Researcher: The target is a flavodoxin-like domain-containing protein from Bacteroidales.

Target sequence: MSTMKTRILALLTLVVMCTAGTFAQDRKILVAYFSWSGNTQHVAEYIARQTGGTLFRIEPVKPYPTEYTPCTEVAKAEKEQNARPAIKNRVADWDSYDTVFIGCPVWWWTAPMIINTFAESYNFKGKTVVPFCTYASTYRDETLAKIAELTPDARHLKGFGAVDRNTEGITEWLKEIKLAK

Starting binder: MLEIIKKFLKENPEKVLEAMKILGLEKKFDITADEIRKVLKYAGLNADGFPDDDLKIAFKEFRIKMYFPR

A model of the two together, with the target as the first chain:
Amino acid sequence: MSTMKTRILALLTLVVMCTAGTFAQDRKILVAYFSWSGNTQHVAEYIARQTGGTLFRIEPVKPYPTEYTPCTEVAKAEKEQNARPAIKNRVADWDSYDTVFIGCPVWWWTAPMIINTFAESYNFKGKTVVPFCTYASTYRDETLAKIAELTPDARHLKGFGAVDRNTEGITEWLKEIKLAK
Amino acid sequence: MLEIIKKFLKENPEKVLEAMKILGLEKKFDITADEIRKVLKYAGLNADGFPDDDLKIAFKEFRIKMYFPR
């Protein structure tokens, strides 16, 4: 009697541990981002470390100018033309990701047009999207809202804005939305 | 005059951004020198008689910094 109860309890303990492990493995996280100066890349790398997520850098077919003023002019033209700059890489195993962070700098009051290209290139039904951005002083909330607007079929969690590349507050935010490792 | 304008913009960014909102110029790409004078006057700098080019150079740099951060 006690030997059988001990074996049953050990089996039930093992099943609970295995199912708990499978729940953790089923929450695959992608951290997708566009970065020009490196600020958004720095923040994305921090998010990936804190969540166990896989980084995906959104890479334009046509590189943006490395000089500041020419880059702002290309970005202005893209916004005025409602452009869809082409992306040269793709996410492998898109369907495997349940949660997708989407990050970018603030460019001219909103997300860069290449984020429109990314959002329109994939099926977000059944996924959770978490917006993030890097900014100086303005248009954080509007940029986070734009990312959510571009992914209307997804569920959305509270986004985050980092000033420049400052990672302060990110771990607390990730715990609040229950994605911290 | 360029340095005077740049210093004012650096020291008073929130006043200038608020003036832009109030004057309906916040999301206007092609802002004129006269519109810049109105923004600066509202924010506390009388720029009457400042050269148009100085106003445009300083304000372009400011708006890029505020609306297109590195």

Modeller: Every structure and binding outcome here is computed, not measured.

Researcher: The first step is F29->E with R63->F. The binder's loop residue F29 lies against target K76, K79, E80, W108 and W109, while R63 grazes those tryptophans. How does binding compare with the start?

Modeller: It is predicted to be comparable, so the start remains the running best. E29 trades packing for a salt bridge with target K76 but sits near like-charged E80, effects that may cancel. F63 makes no lasting contact.

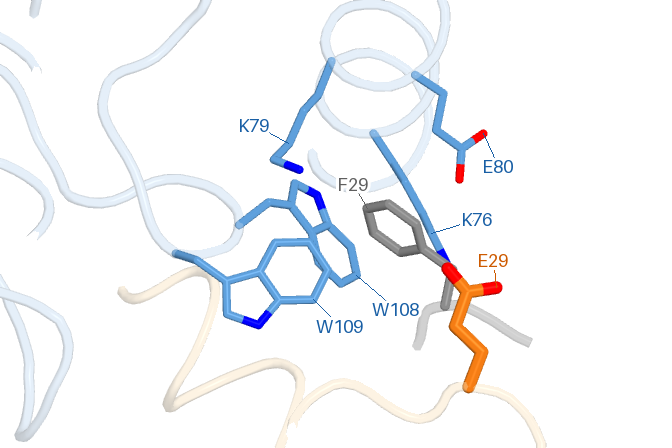
F29->E near target K76, E80 and W109, with old side chains gray, new ones orange and target residues blue. Each close-up shows one of several predicted models, with close polar atoms joined by dashes; some don't hold up in repeat predictions, and the text doesn't count them.

Researcher: Take K27->G with F68->L. Loop residue K27 rests on target W109 and Y139; F68, in the binder's tail, nestles among target Y68, C71, T72, A75, W107 and W108. Is binding more or less avid?

Modeller: Far less avid, by prediction. No reliable bound arrangement emerges, so any explanation is tentative, but both mutations shrink side chains that meet target aromatics.

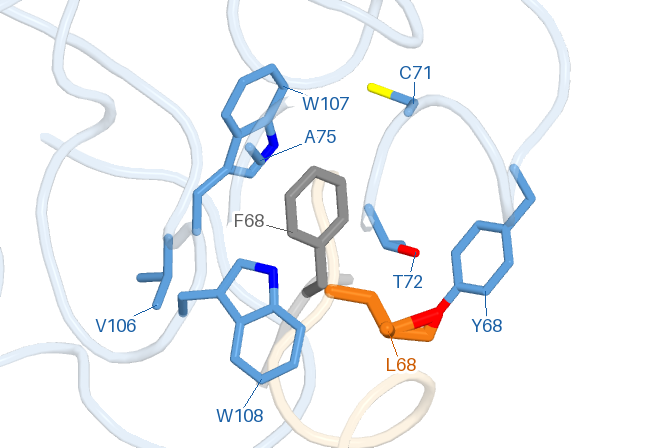
F68->L amid target Y68, T72, W107 and W108.

Researcher: Would R63->K with P69->S make a stronger or weaker candidate? Binder R63 is on the fourth helix, and tail residue P69 touches target V106, Y135 and A136.

Modeller: Far stronger in the model, and both mutations carry forward. S69 hydrogen-bonds to the target backbone at V106 and T134, and its own backbone bonds to V106 and W107. Unlike proline, serine offers a backbone NH and a hydroxyl. That probably explains the gain, since K63 only brushes the target, though neither mutation appears alone.

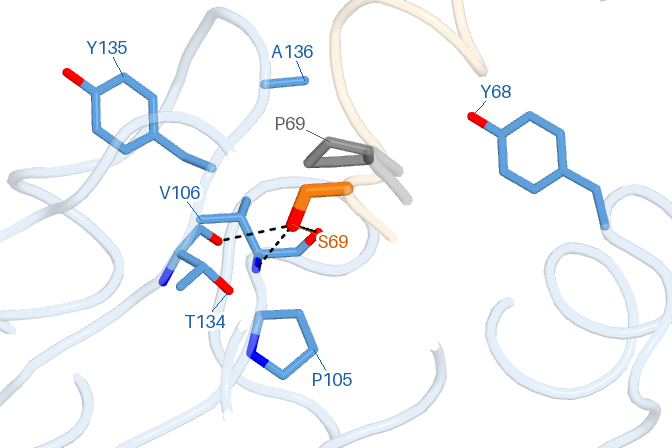
P69->S beside target V106, T134 and Y135.

Researcher: How should I64->Y with S69->I rank? On the fourth helix, I64 contacts target Y68, T72 and W108, while S69 makes those new bonds.

Modeller: Far below the running best, as modelled. Y64 gains a hydrogen bond to target E73, but I69 loses the hydroxyl's bonds to V106 and T134. Nonpolar packing seems a poor substitute there.

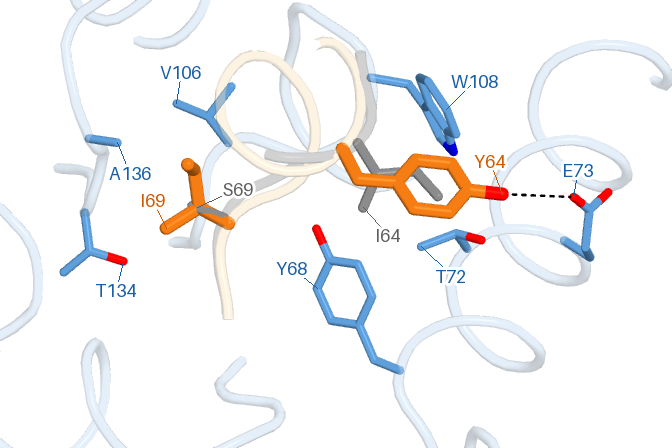
S69->I and I64->Y with target Y68, E73, V106 and T134.

Researcher: Is E26->D with Y67->V an improvement? Loop residue E26 bonds to target W109 and Y139. Y67, ending the fourth helix, leans on both and on W108.

Modeller: No, it is a large predicted setback. D26 still hydrogen-bonds but stops packing against target Y139. V67 keeps the same neighbours, though its smaller side chain probably covers their rings less well.

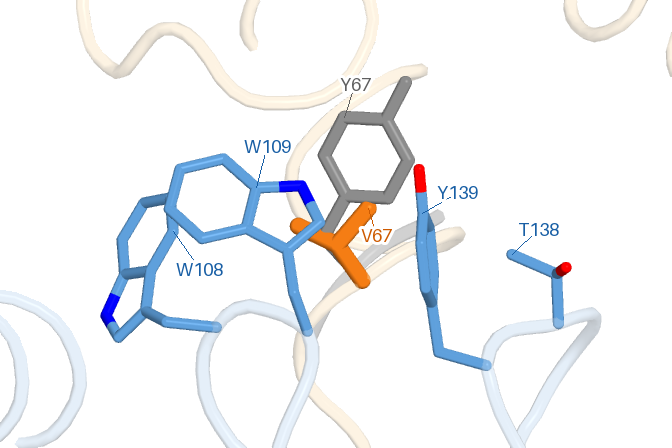
Y67->V against target W108, W109 and Y139.

Researcher: Can I64->R with Y67->F be regarded as beneficial? Both original residues touch target W108.

Modeller: Yes, the prediction improves, and this becomes the running best. R64 keeps the packing and adds hydrogen bonds to target Y68 and T72, plus the salt bridge to E73 that binder K60 now gives up. F67 retains ring packing and adds a backbone bond to target W109. Either mutation could be responsible.

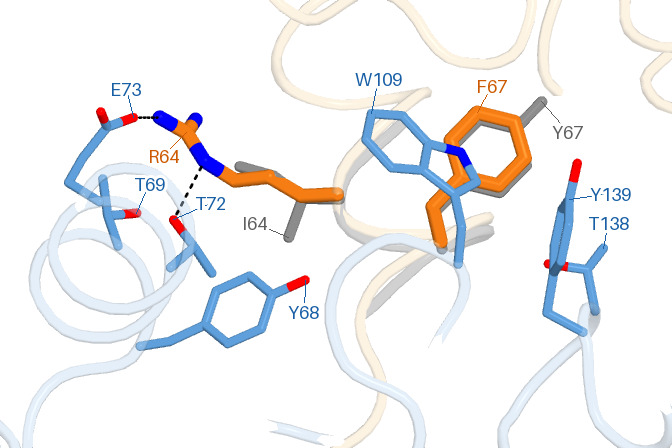
Y67->F and I64->R with target T72, E73, W109 and Y139.

Researcher: Following D54->E and E61->D, at fourth-helix positions without lasting target contacts, how does the binder compare?

Modeller: Predicted binding is similar, and the running best stands. Both residues stay acidic and off the interface.

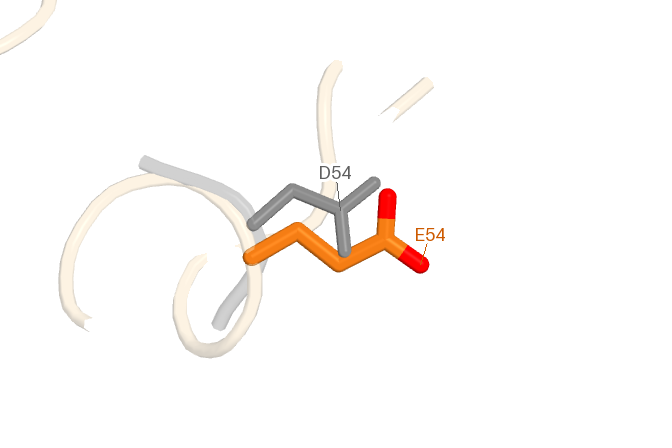
D54->E, with no target residue close enough to draw.

Researcher: Does K27->H with S69->Y bind less or more avidly? K27 still rests on target W109 and Y139, and S69 bonds to V106 and T134.

Modeller: Less avidly, the model suggests. H27 adds a hydrogen bond to target Y139, and Y69 bonds to S137 and T138. These apparently fail to replace serine's short reach to the backbone of V106 and T134.

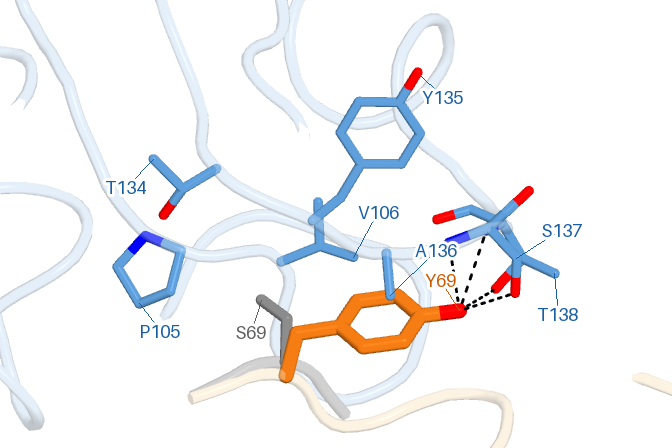
S69->Y near target V106, T134, S137 and T138.

Researcher: Would R64->Y with M66->Q be stronger or weaker? R64 pairs with target E73, and its helix neighbour M66 touches S137 and bonds through its backbone to T138.

Modeller: Weaker, by prediction. Q66 swaps packing on target S137 for a hydrogen bond. Y64 keeps its packing but has no charge to pair with E73, a plausible cost.

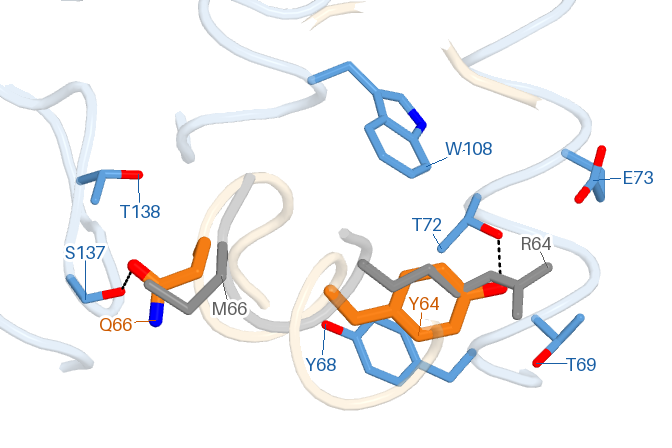
R64->Y and M66->Q with target T72, E73, S137 and T138.

Researcher: Where does F29->Q with S69->M rank? F29 spans the target's K76 to E80 stretch and W108 and W109; S69 holds V106 and T134.

Modeller: Far below the running best in the predictions. Q29 contacts only target E80, and binder D30 loses its salt bridge to K76. M69 packs widely but lacks the hydroxyl bonds. Since the earlier pair containing F29->E is tolerated, I suspect position 69 more.

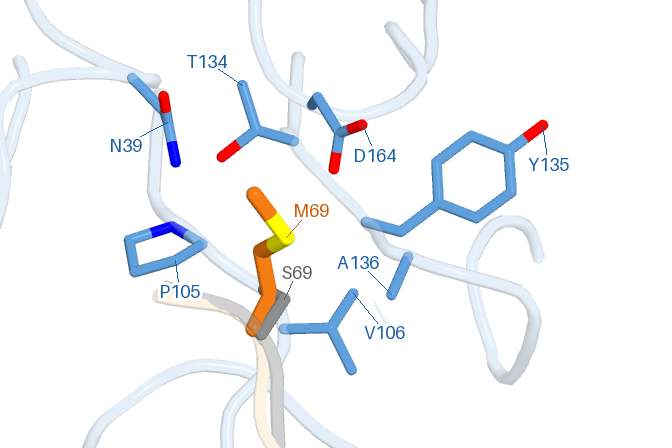
S69->M among target N39, V106, T134 and D164.

Researcher: Is F68->Y with R70->H an improvement? F68 occupies the pocket by target W107. Terminal R70 lies against target W36 and Y68, with backbone bonds to S37.

Modeller: No, predicted binding declines. H70 keeps those contacts but is mostly uncharged. Binder Y68 hydrogen-bonds to target W107 yet loses contact with C71, so its hydroxyl may fit poorly in this largely nonpolar pocket.

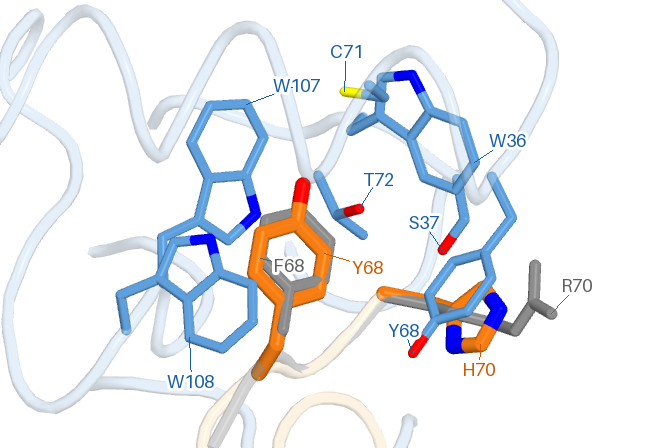
F68->Y and R70->H with target W36, S37, C71 and W107.

Researcher: Is F29->L with R70->K beneficial? F29's contacts include target K79 and W108; R70's include W36 and Y68.

Modeller: No, it is modelled as detrimental. L29 no longer reaches target K79 or W108, while K70 keeps arginine's partners. Because the F29->E variant loses more packing without penalty, contacts alone leave this unexplained.

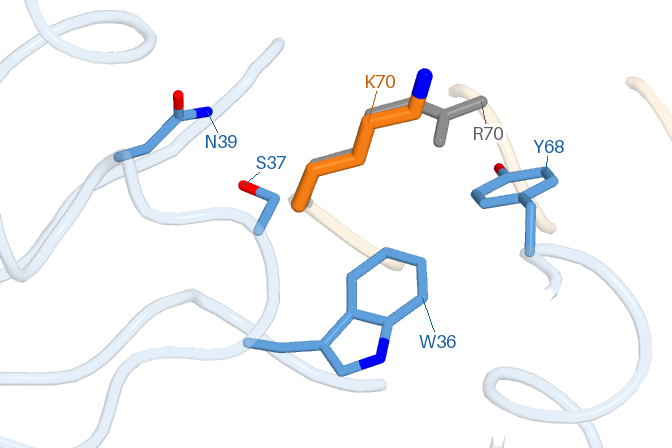
R70->K beside target W36, S37 and Y68.

Researcher: How does the binder compare following R64->K and R70->E? R64 bonds to target T72 and E73, and both arginines touch target Y68.

Modeller: It is predicted to bind worse. K64 bonds to target T69 in place of T72 and E73, so positive charge alone may not suffice. E70 gains a bond to target S37 but leaves the Y68 ring.

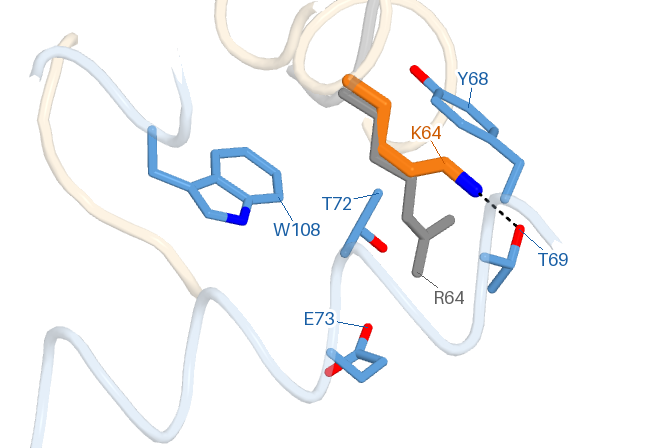
R64->K near target T69, T72 and E73.

Researcher: Is R64->F with F68->H less or more avid? R64 has that salt bridge, and F68's pocket includes target C71 and A75.

Modeller: Much less avid, as computed. F64 still packs but loses the polar links to target T72 and E73. H68 bonds to target W108 but no longer touches C71 or A75. A smaller, more polar ring probably fills the pocket less well.

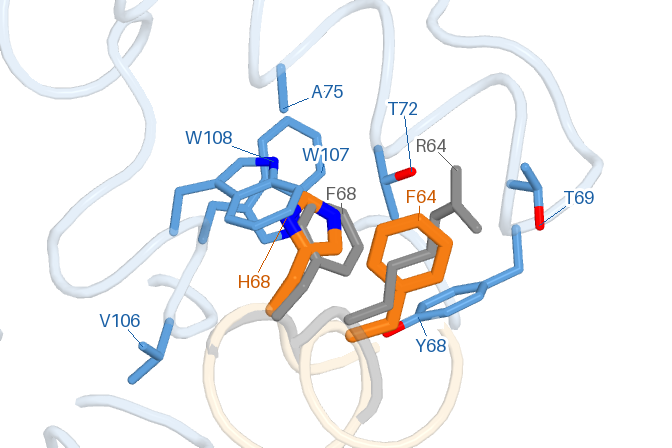
F68->H and R64->F with target T72, A75, W107 and W108.

Researcher: Would K65->Y with R70->E be stronger or weaker? Helix residue K65 only skims target Y68, A136 and S137, while R70 rests on W36 and Y68.

Modeller: Weaker, the model indicates. Y65 stays peripheral, and E70 again leaves target Y68. Arginine's flat, charged tip may suit these aromatics better than the alternatives.

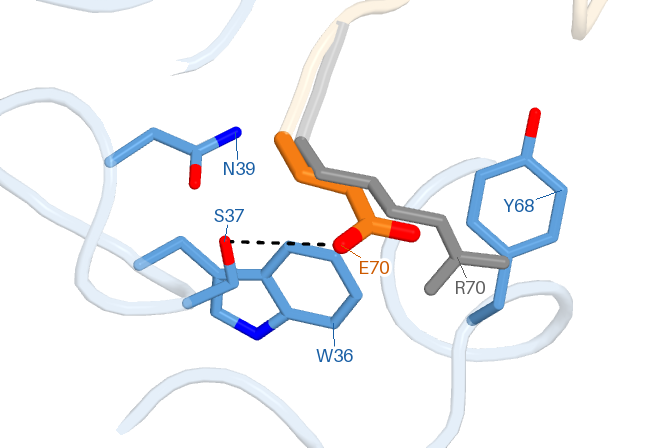
R70->E near target W36, S37 and Y68.

Researcher: Which design is best overall?

Modeller: The one carrying R63->K, I64->R, Y67->F and P69->S, predicted to bind far better than the start.

Its sequence: MLEIIKKFLKENPEKVLEAMKILGLEKKFDITADEIRKVLKYAGLNADGFPDDDLKIAFKEFKRKMFFSR

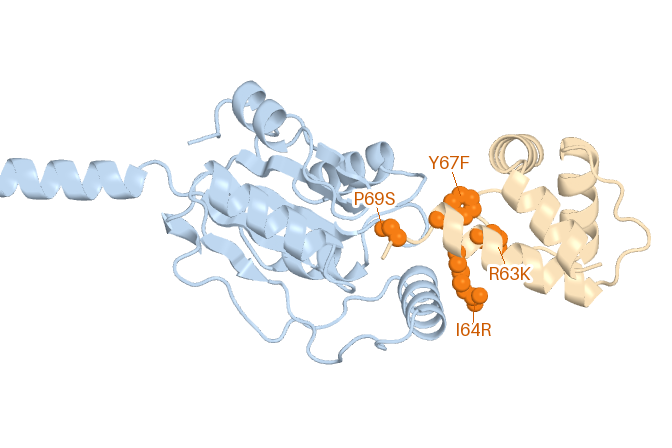
The final complex, with the target pale blue, the binder pale orange and changed side chains as orange spheres.

Researcher: What does this target want from a binder?

Modeller: The predictions favor an interface carried by binder positions 64 and 66 to 70, supported by the loop at 26 to 30. They prefer arginine at 64 to reach target T72 and E73, phenylalanine at 67 against W108, W109 and Y139, and another at 68 in the pocket by C71, A75 and W107. Position 69 suits small, polar serine, bonding to the target backbone at V106 and T134, and 70 suits arginine against target W36 and Y68. Binder E26, K27, D30 and M66 seem worth keeping, while 29 shows some tolerance.

They disfavor bulk at 69, a small side chain at 67, a smaller or more polar one at 68, and replacing R64 or R70, even with lysine. Because the mutations come in pairs, each preference remains an inference.